Mutating a minibinder against a bacterial carboxypeptidase regulatory-like domain

The surface covered by the binder was a patch of strands and adjoining loops on a bacterial carboxypeptidase regulatory-like domain-containing protein. It offered exposed backbone alongside aromatic and charged side chains. All structures and binding outcomes here came from computation, and none was measured.

Target sequence: MIKKLVFFSFAFIFLACNSNNDDDGTNCTDQFVYGLSITVRDAVTEQIISENITLTATDGNYSEALMTFSGSTNFIGAGEREGTYTIQVLADGYESFTSDEIVVNADECHVITEERTFQLQPL

Starting minibinder, 66 residues: DSYEMLLVSNAELKEAIRIIKRYSPDFELEEKEDGIIYAYPYNDPYNYFIIKKEGKKYAAFLKKLN

Here is the predicted structure of the unmutated complex.
């Protein structure tokens, strides 16, 4: 009597194991992180300036208008973007302001947010 | 005459689209015959966006409907 063999066909899936679950740093969140978070204040009163103001972040030829979300007064940008930024601030009634360079780096998962507060001199 | 605000320049296409989403989370994209990509927000009858190619990179603008 011939007994039936039960065997498990083992297919090695070399590429599937490599690509699907290996995003390296599997502990990374899917959070979207902004590299720049800027607060602007009047240099005399210390009040936050959030209206009639424009912030532009520049990294070489790259340029981005920074914006606030509803209900917040900080200006954000450089979303998941490393770079070396300077920020120009133009506000009605104030001297123009240009920041020093701000280097946005990333760890293995996300950019690391650089927070700054700028003081604008009233005209 | 038309209102136009630069949102980003010299960006990857995905960056430009992501930045537009900060201003309007839902929109329909249409590439027209001029090669310019238009983004029409579903909930904004007054504003739209365009994406222009600058060499290998892109610029995005906020514009008013007239």
């Amino acid at each position: 009597m011939i007994k039936k063999l039960v065997f498990f066909s083992f297919a090695f899936i070399f590429l599937a194991c490599n690509s699907n679950n290996d995003d390296d740093g599997t502990n990374c969140t899917d959070q979207f992180v902004y590299g720049l978070s800027i607060t602007v204040r009047d240099a005399v009163t210390e009040q936050i300036i959030s209206e009639n103001i424009t912030l532009t972040a520049t990294d070489g030829n790259y340029s981005e208008a920074l914006m606030t979300f509803s209900g917040s007064t900080n200006f954000i940008g450089a979303g998941e973007r490393e770079g070396t930024y300077t920020i120009q601030v133009l506000a009605d009634g104030y001297e123009s302001f240009t920041s020093d360079e701000i280097v946005v780096n990333a760890d293995e998962c996300h950019v690391i947010t650089e927070e700054r507060t700028f003081q604008l001199q009233p005209l | 005459d038309s209102y136009e605000m630069l949102l980003v320049s010299n960006a990857e296409l995905k960056e430009a689209i992501r930045i537009i989403k900060r201003y309007s989370p839902d929109f329909e994209l249409e590439e027209k015959e001029d090669g310019i990509i238009y983004a029409y927000p579903y909930n904004d009858p007054y504003n739209y966006f365009i994406i222009k190619k600058e060499g290998k990179k892109y610029a995005a603008f906020l514009k008013k409907l007239n």

The binder's first strand paired with a target strand, through backbone hydrogen bonds from binder L7 to target A65 and from binder S9 to target S63. Its first helix reached target F32, Y34, E64, M67 and R81. Each step mutated the current lead, initially the starting binder, and was compared with it.

Step 1 was L7H+V8M+R18Y. L7 had paired with target A65, V8 had rested against target Y62 and E64, and R18 against target F32. This trio in the binder: likely a poorer binder than the current lead. No reliable placement emerged. Two adjacent changes may have disturbed the pairing strand, but no single mutation could be blamed.

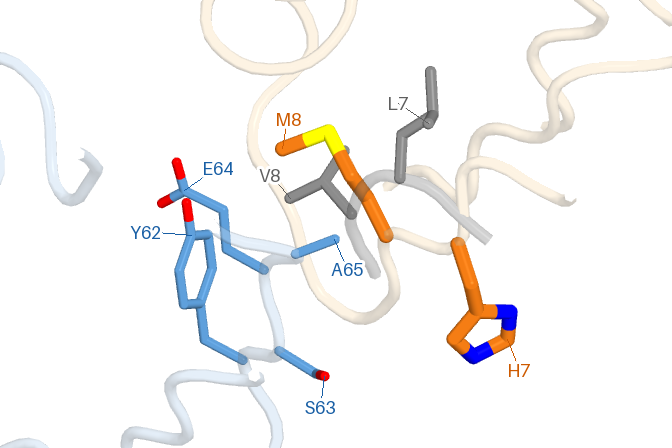
L7H and V8M near target Y62, S63, E64 and A65, with old side chains gray, new ones orange and target residues blue. Each close-up shows one of several predicted models, with close polar atoms joined by dashes; some don't hold up in repeat predictions, and the text doesn't count them.

Step 2 was R18K alone, at the helix position lying against target F32. I'd call R18K a heavy loser for predicted binding. The complex could no longer be modelled with confidence. Lysine kept the charge but lacked arginine's flat guanidinium group, so it may have offered the aromatic ring a poorer surface.

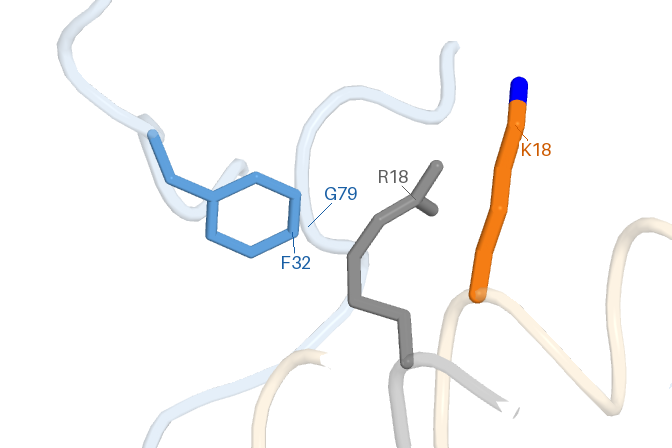
R18K beside target F32 and G79.

Step 3 was N10G+I19Q+Y23E. N10 had touched target N61, I19 target E64, and Y23 target M67. Entry for these mutations: predicted binding deteriorated, and the binder's position became uncertain. Possibly glycine loosened the strand, or the polar replacements stripped useful nonpolar surface from the helix.

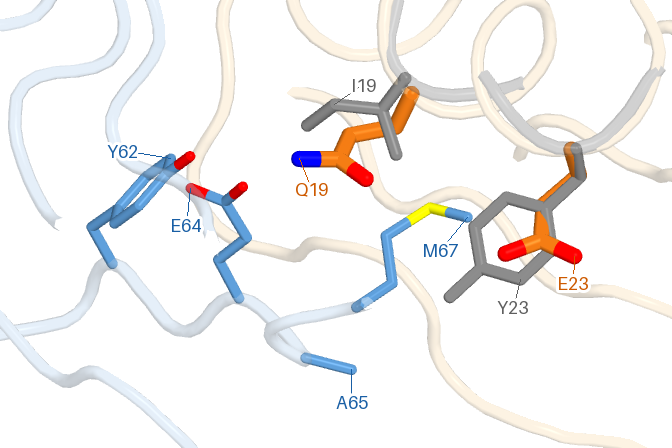
I19Q and Y23E near target Y62, E64, A65 and M67.

Step 4 was L7I+V8M+E15P. L7 and V8 had lain along the target strand, and E15 had formed a salt bridge with target R81. Note: the combination was expected to weaken the complex greatly. No dependable arrangement was found. Proline was a natural suspect, since it removed the charge and tends to break helices, but it was not tested alone.

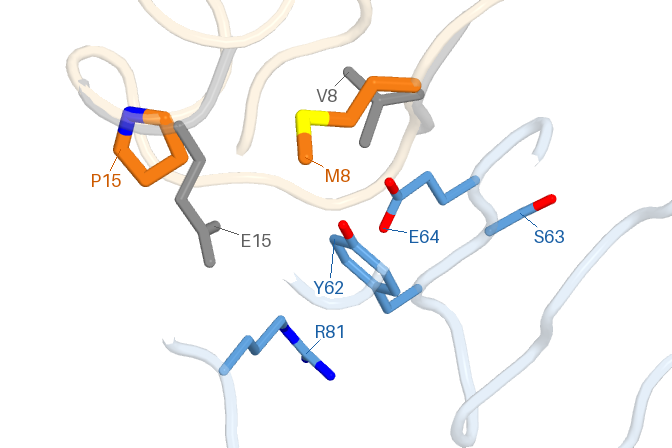
V8M and E15P near target Y62, S63, E64 and R81.

Step 5 was L7F+S9T+R18E. L7 and S9 had hydrogen-bonded to the backbone of target A65 and S63, and R18 had met target F32. These changes in the binder: likely a poorer binder than the current lead. The docking was unresolved. Phenylalanine and threonine generally suit strands, so a carboxylate beside target F32 was one plausible cause.

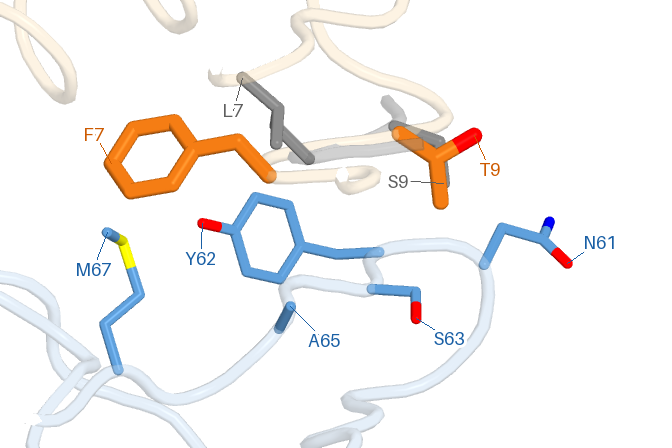
L7F and S9T near target N61, Y62, S63, A65 and M67.

Step 6 was V8L+S9F+R22I. V8 had contacted target Y62 and E64, S9 had paired with target S63, and R22 had lain against target Y34 and M67. I'd call this set a major loser for modelled binding. It gave no trustworthy complex. All three replacements were hydrophobic, which suggested that adding nonpolar surface was not enough without a fitting shape.

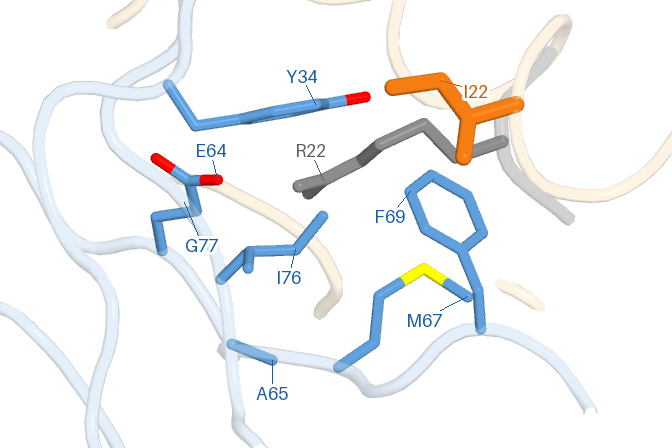
R22I near target Y34, M67, F69, I76 and G77.

Step 7 was S2N+S9K+N10A. S2, in a loop, had no lasting target contact, while S9 had paired with target S63 and N10 had touched target N61. Entry for the three: predicted binding deteriorated sharply, with no settled position for the binder. Losing the asparagine amide beside target N61 may have mattered, although the effects could not be separated.

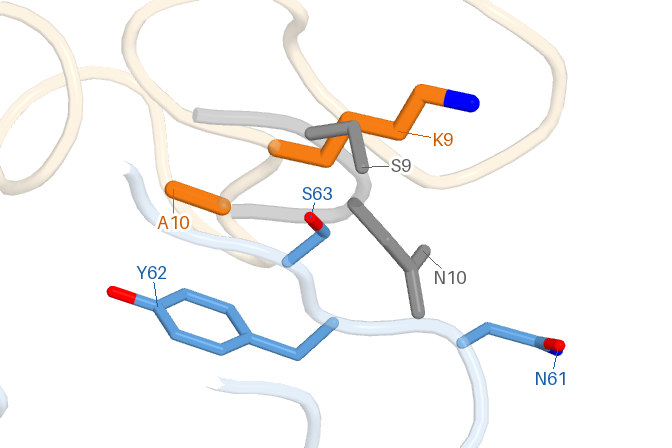
S9K and N10A near target N61, Y62 and S63.

Step 8 was E15D alone, shortening the salt-bridge partner of target R81. Note: E15D was expected to weaken the complex. The model could not place this variant securely. With the charge preserved, the likely explanations were insufficient reach toward the arginine or aspartate's poorer fit in a helix.

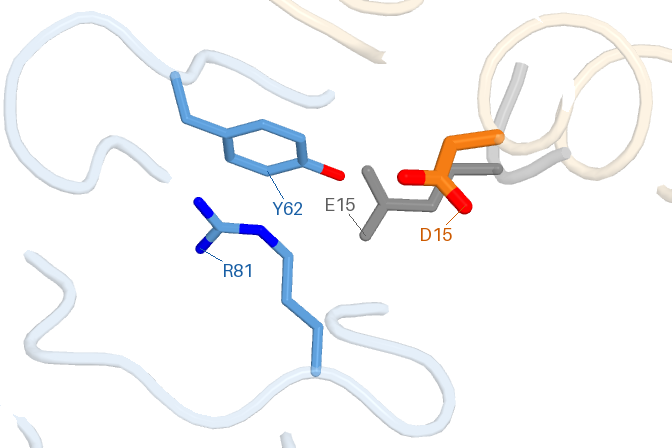
E15D beside target Y62 and R81.

Step 9 was L7H+E15Y+R22I. L7 had paired with target A65, E15 with target R81, and R22 had touched target Y34 and M67. This combination in the binder: likely a far poorer binder than the current lead. No credible docking resulted. Tyrosine could not form the salt bridge, a probable cost, though the other two mutations had also appeared in losing sets.

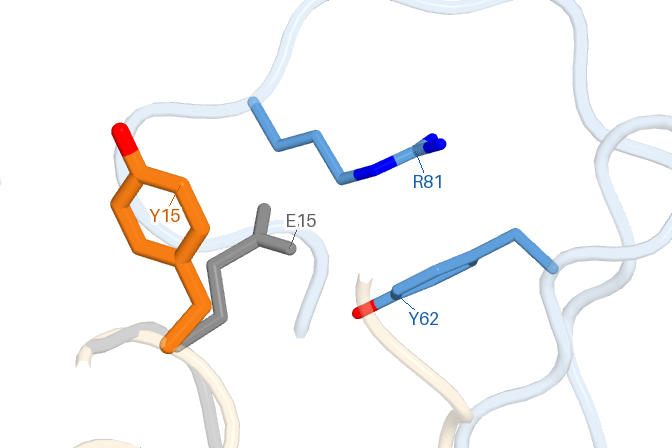
E15Y beside target Y62 and R81.

Step 10 was K21R+R22M+I50S. R22 had leaned on target Y34 and M67, whereas K21 in the helix and I50 in the fourth strand had no persistent target contact. I'd call the trio a winner for predicted binding, and it became the current lead. The binder shifted, with M22 against the same target residues and R21 and S50 still out of steady contact. A flexible, uncharged methionine plausibly suited that aromatic and nonpolar patch, but its contribution was not isolated.

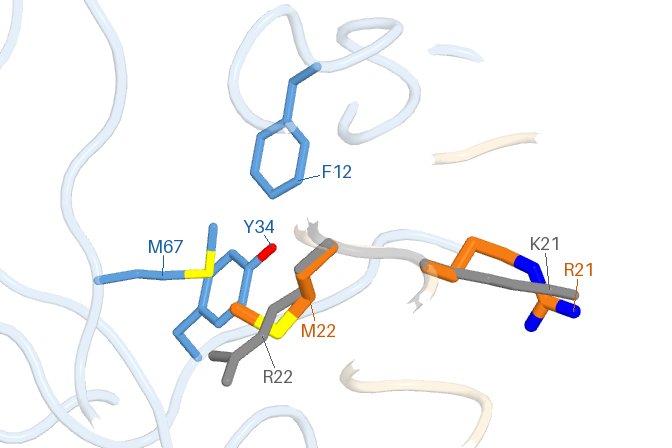
R22M and K21R with target F12, Y34 and M67.

Step 11 was S24P, at a loop position just past the helix with no steady hold on the target. Entry for S24P: predicted binding deteriorated. P24 made no regular contact either, but the binder moved and its M22 picked up target F69. That added contact did not explain the loss; proline may have constrained the loop unfavorably.

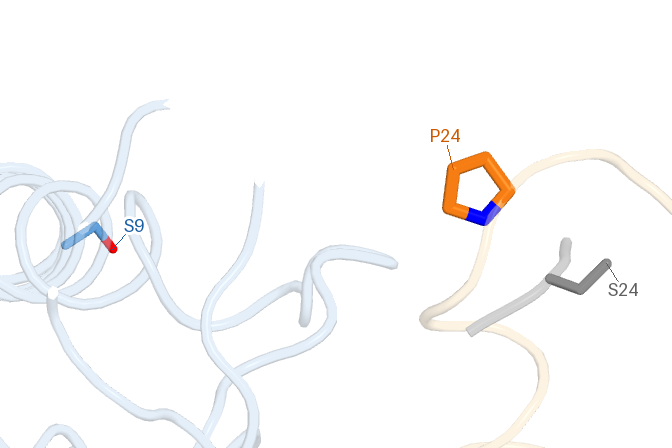
S24P with target S9.

Step 12 was N10R+E15R+M22L. In the current lead, N10 touched target N61 and hydrogen-bonded to its backbone, E15 bridged to target R81, and M22 met target Y34 and M67. Note: these mutations were expected to weaken the complex severely. The binding geometry became indeterminate. Charge reversal opposite target R81 probably brought repulsion, although the other changes could have contributed.

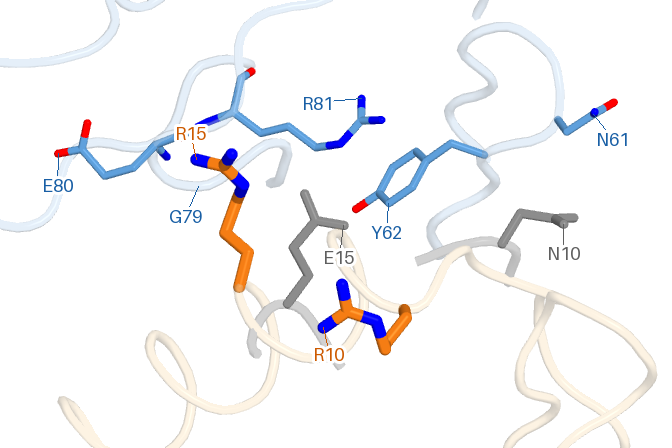
N10R and E15R near target N61, Y62, G79, E80 and R81.

Step 13 was R18I alone, at the position resting against target F32. R18I in the binder: likely a much better binder than the current lead, which it replaced. The binder settled differently, and I18 kept the contact with target F32. A compact hydrocarbon side chain probably matched the ring without bringing a charge into the interface. That fitted the poor predictions with lysine, glutamate and the bulkier tyrosine, though all were tried in the starting binder and only lysine alone.

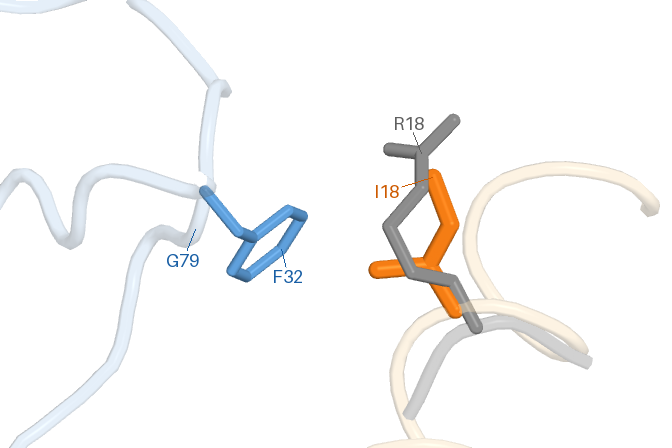
R18I beside target F32 and G79.

Step 14 was L6F+S9K+I19V. L6 had only grazed target A65, S9 had paired with target S63, and I19 had contacted target E64. I'd call this set a winner for modelled binding, and it was carried forward. The binder shifted again, and F6 lay across target S63, E64 and A65. K9 kept the backbone bond and also rested against target S63, while V19 still met target E64. Broader coverage of the strand may have helped, but the credit was shared. S9K had been in the losing set of step 7, so that result had not ruled lysine out.

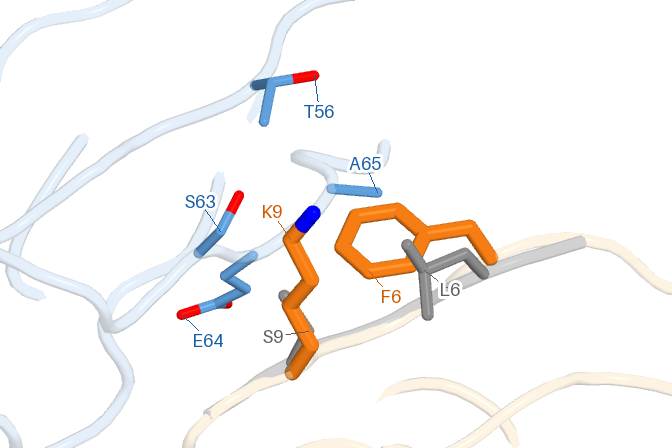
S9K and L6F near target T56, S63, E64 and A65.

Step 15 was D26E, at a loop residue with no sustained target contact. Entry for D26E: predicted binding stayed about the same, and the current lead was kept. E26 also remained off the interface, where a slightly longer acid presumably changed little.

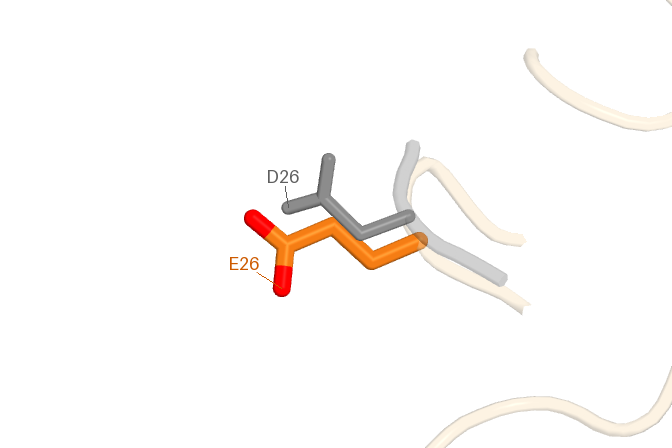
D26E, with no target residue close enough to be drawn.

Step 16 was K32I, in the binder's second strand, where lysine had made no consistent target contact. Note: K32I was expected to weaken the complex substantially. The binder moved, yet I32 made no stable contact either. The contacts did not explain the drop, which may have arisen within the binder's own fold.

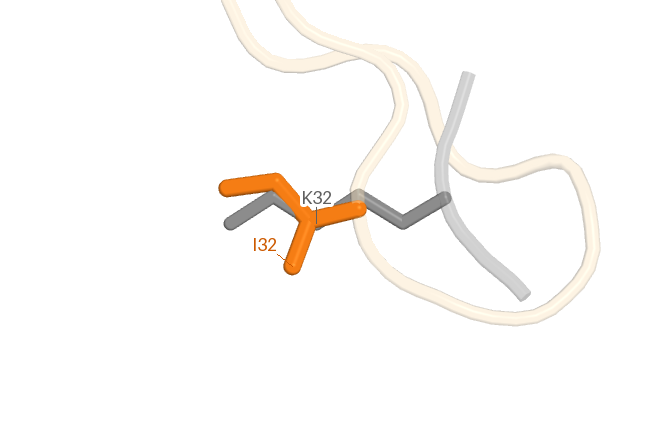
K32I, with no target residue near enough to appear.

Step 17 was K14R+N43D+D44N. K14 in the helix and the loop residues N43 and D44 had all lacked steady target contacts. These mutations in the binder: likely a far poorer binder than the current lead. No convincing complex was obtained. The changes were chemically modest, and the known contacts offered no reason for the loss.

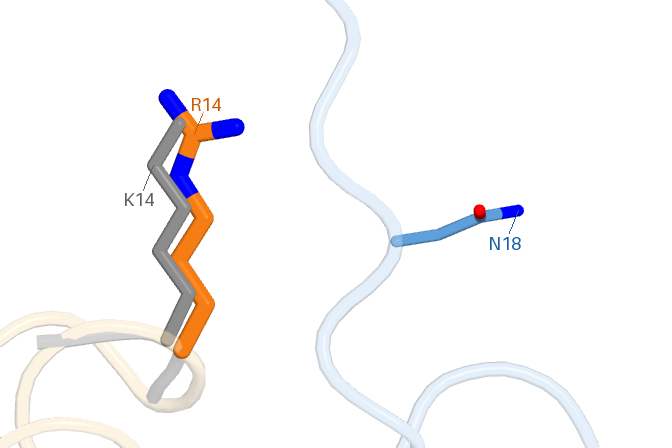
K14R with target N18.

Step 18 was N10A+D26E+K32I. N10 had hydrogen-bonded to the backbone of target N61, while D26 and K32 had stayed off the interface. I'd call the combination a heavy loser for predicted binding. The binder's placement was left in doubt. Alanine removed a hydrogen-bonding side chain, but K32I alone had already been very costly, so this step said little about N10 itself.

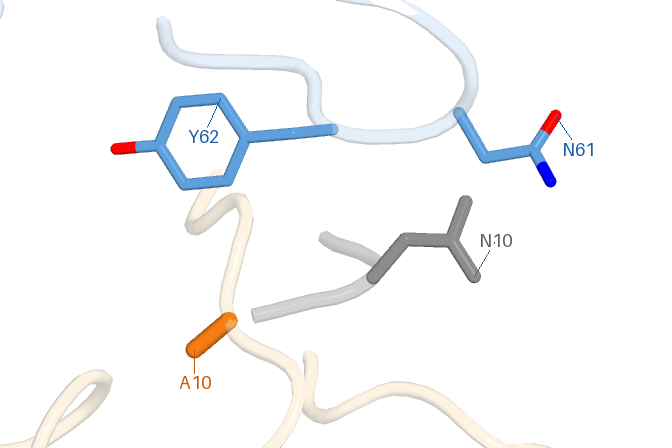
N10A beside target N61 and Y62.

The best design overall was the lead from step 14, carrying L6F+S9K+R18I+I19V+K21R+R22M+I50S. It was predicted to bind far better than the start, with a confidently modelled interface.

Final sequence: DSYEMFLVKNAELKEAIIVIRMYSPDFELEEKEDGIIYAYPYNDPYNYFSIKKEGKKYAAFLKKLN

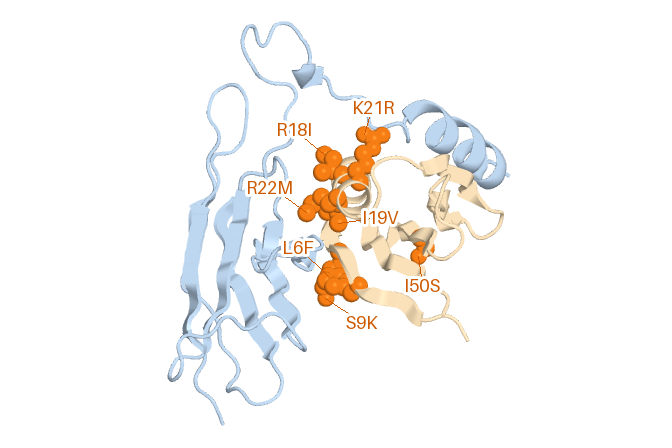
The whole final complex, with the target pale blue, the binder pale orange and side chains that differ from the start as orange spheres.

For this target, the predictions favored a paired strand beside a helix with a largely nonpolar face. Binder L7 and K9 held the backbone bonds to target A65 and S63, and aromatic F6 covered target S63 to A65. Small nonpolar V8 and A11 met target Y62, and polar N10 bonded to the backbone of target N61. Support for these strand side chains came only from combined mutations and modelled contacts.

On the binder's helix, the clearest preferences were isoleucine at 18 against target F32 and a full-length glutamate at 15, which bridged to target R81 and touched target Y62. Flexible M22 ended up among target F32, Y34, M67, I76 and G77, with V19 against target E64 and Y23 against target M67.

The predictions argued against shortening E15, and against lysine at binder position 18, proline at 24 and isoleucine at 32. Less certainly, they disfavored removing or reversing the charge at 15, replacing N10, and using branched side chains at 22. Even binder positions with no steady target contact were not reliably safe to change.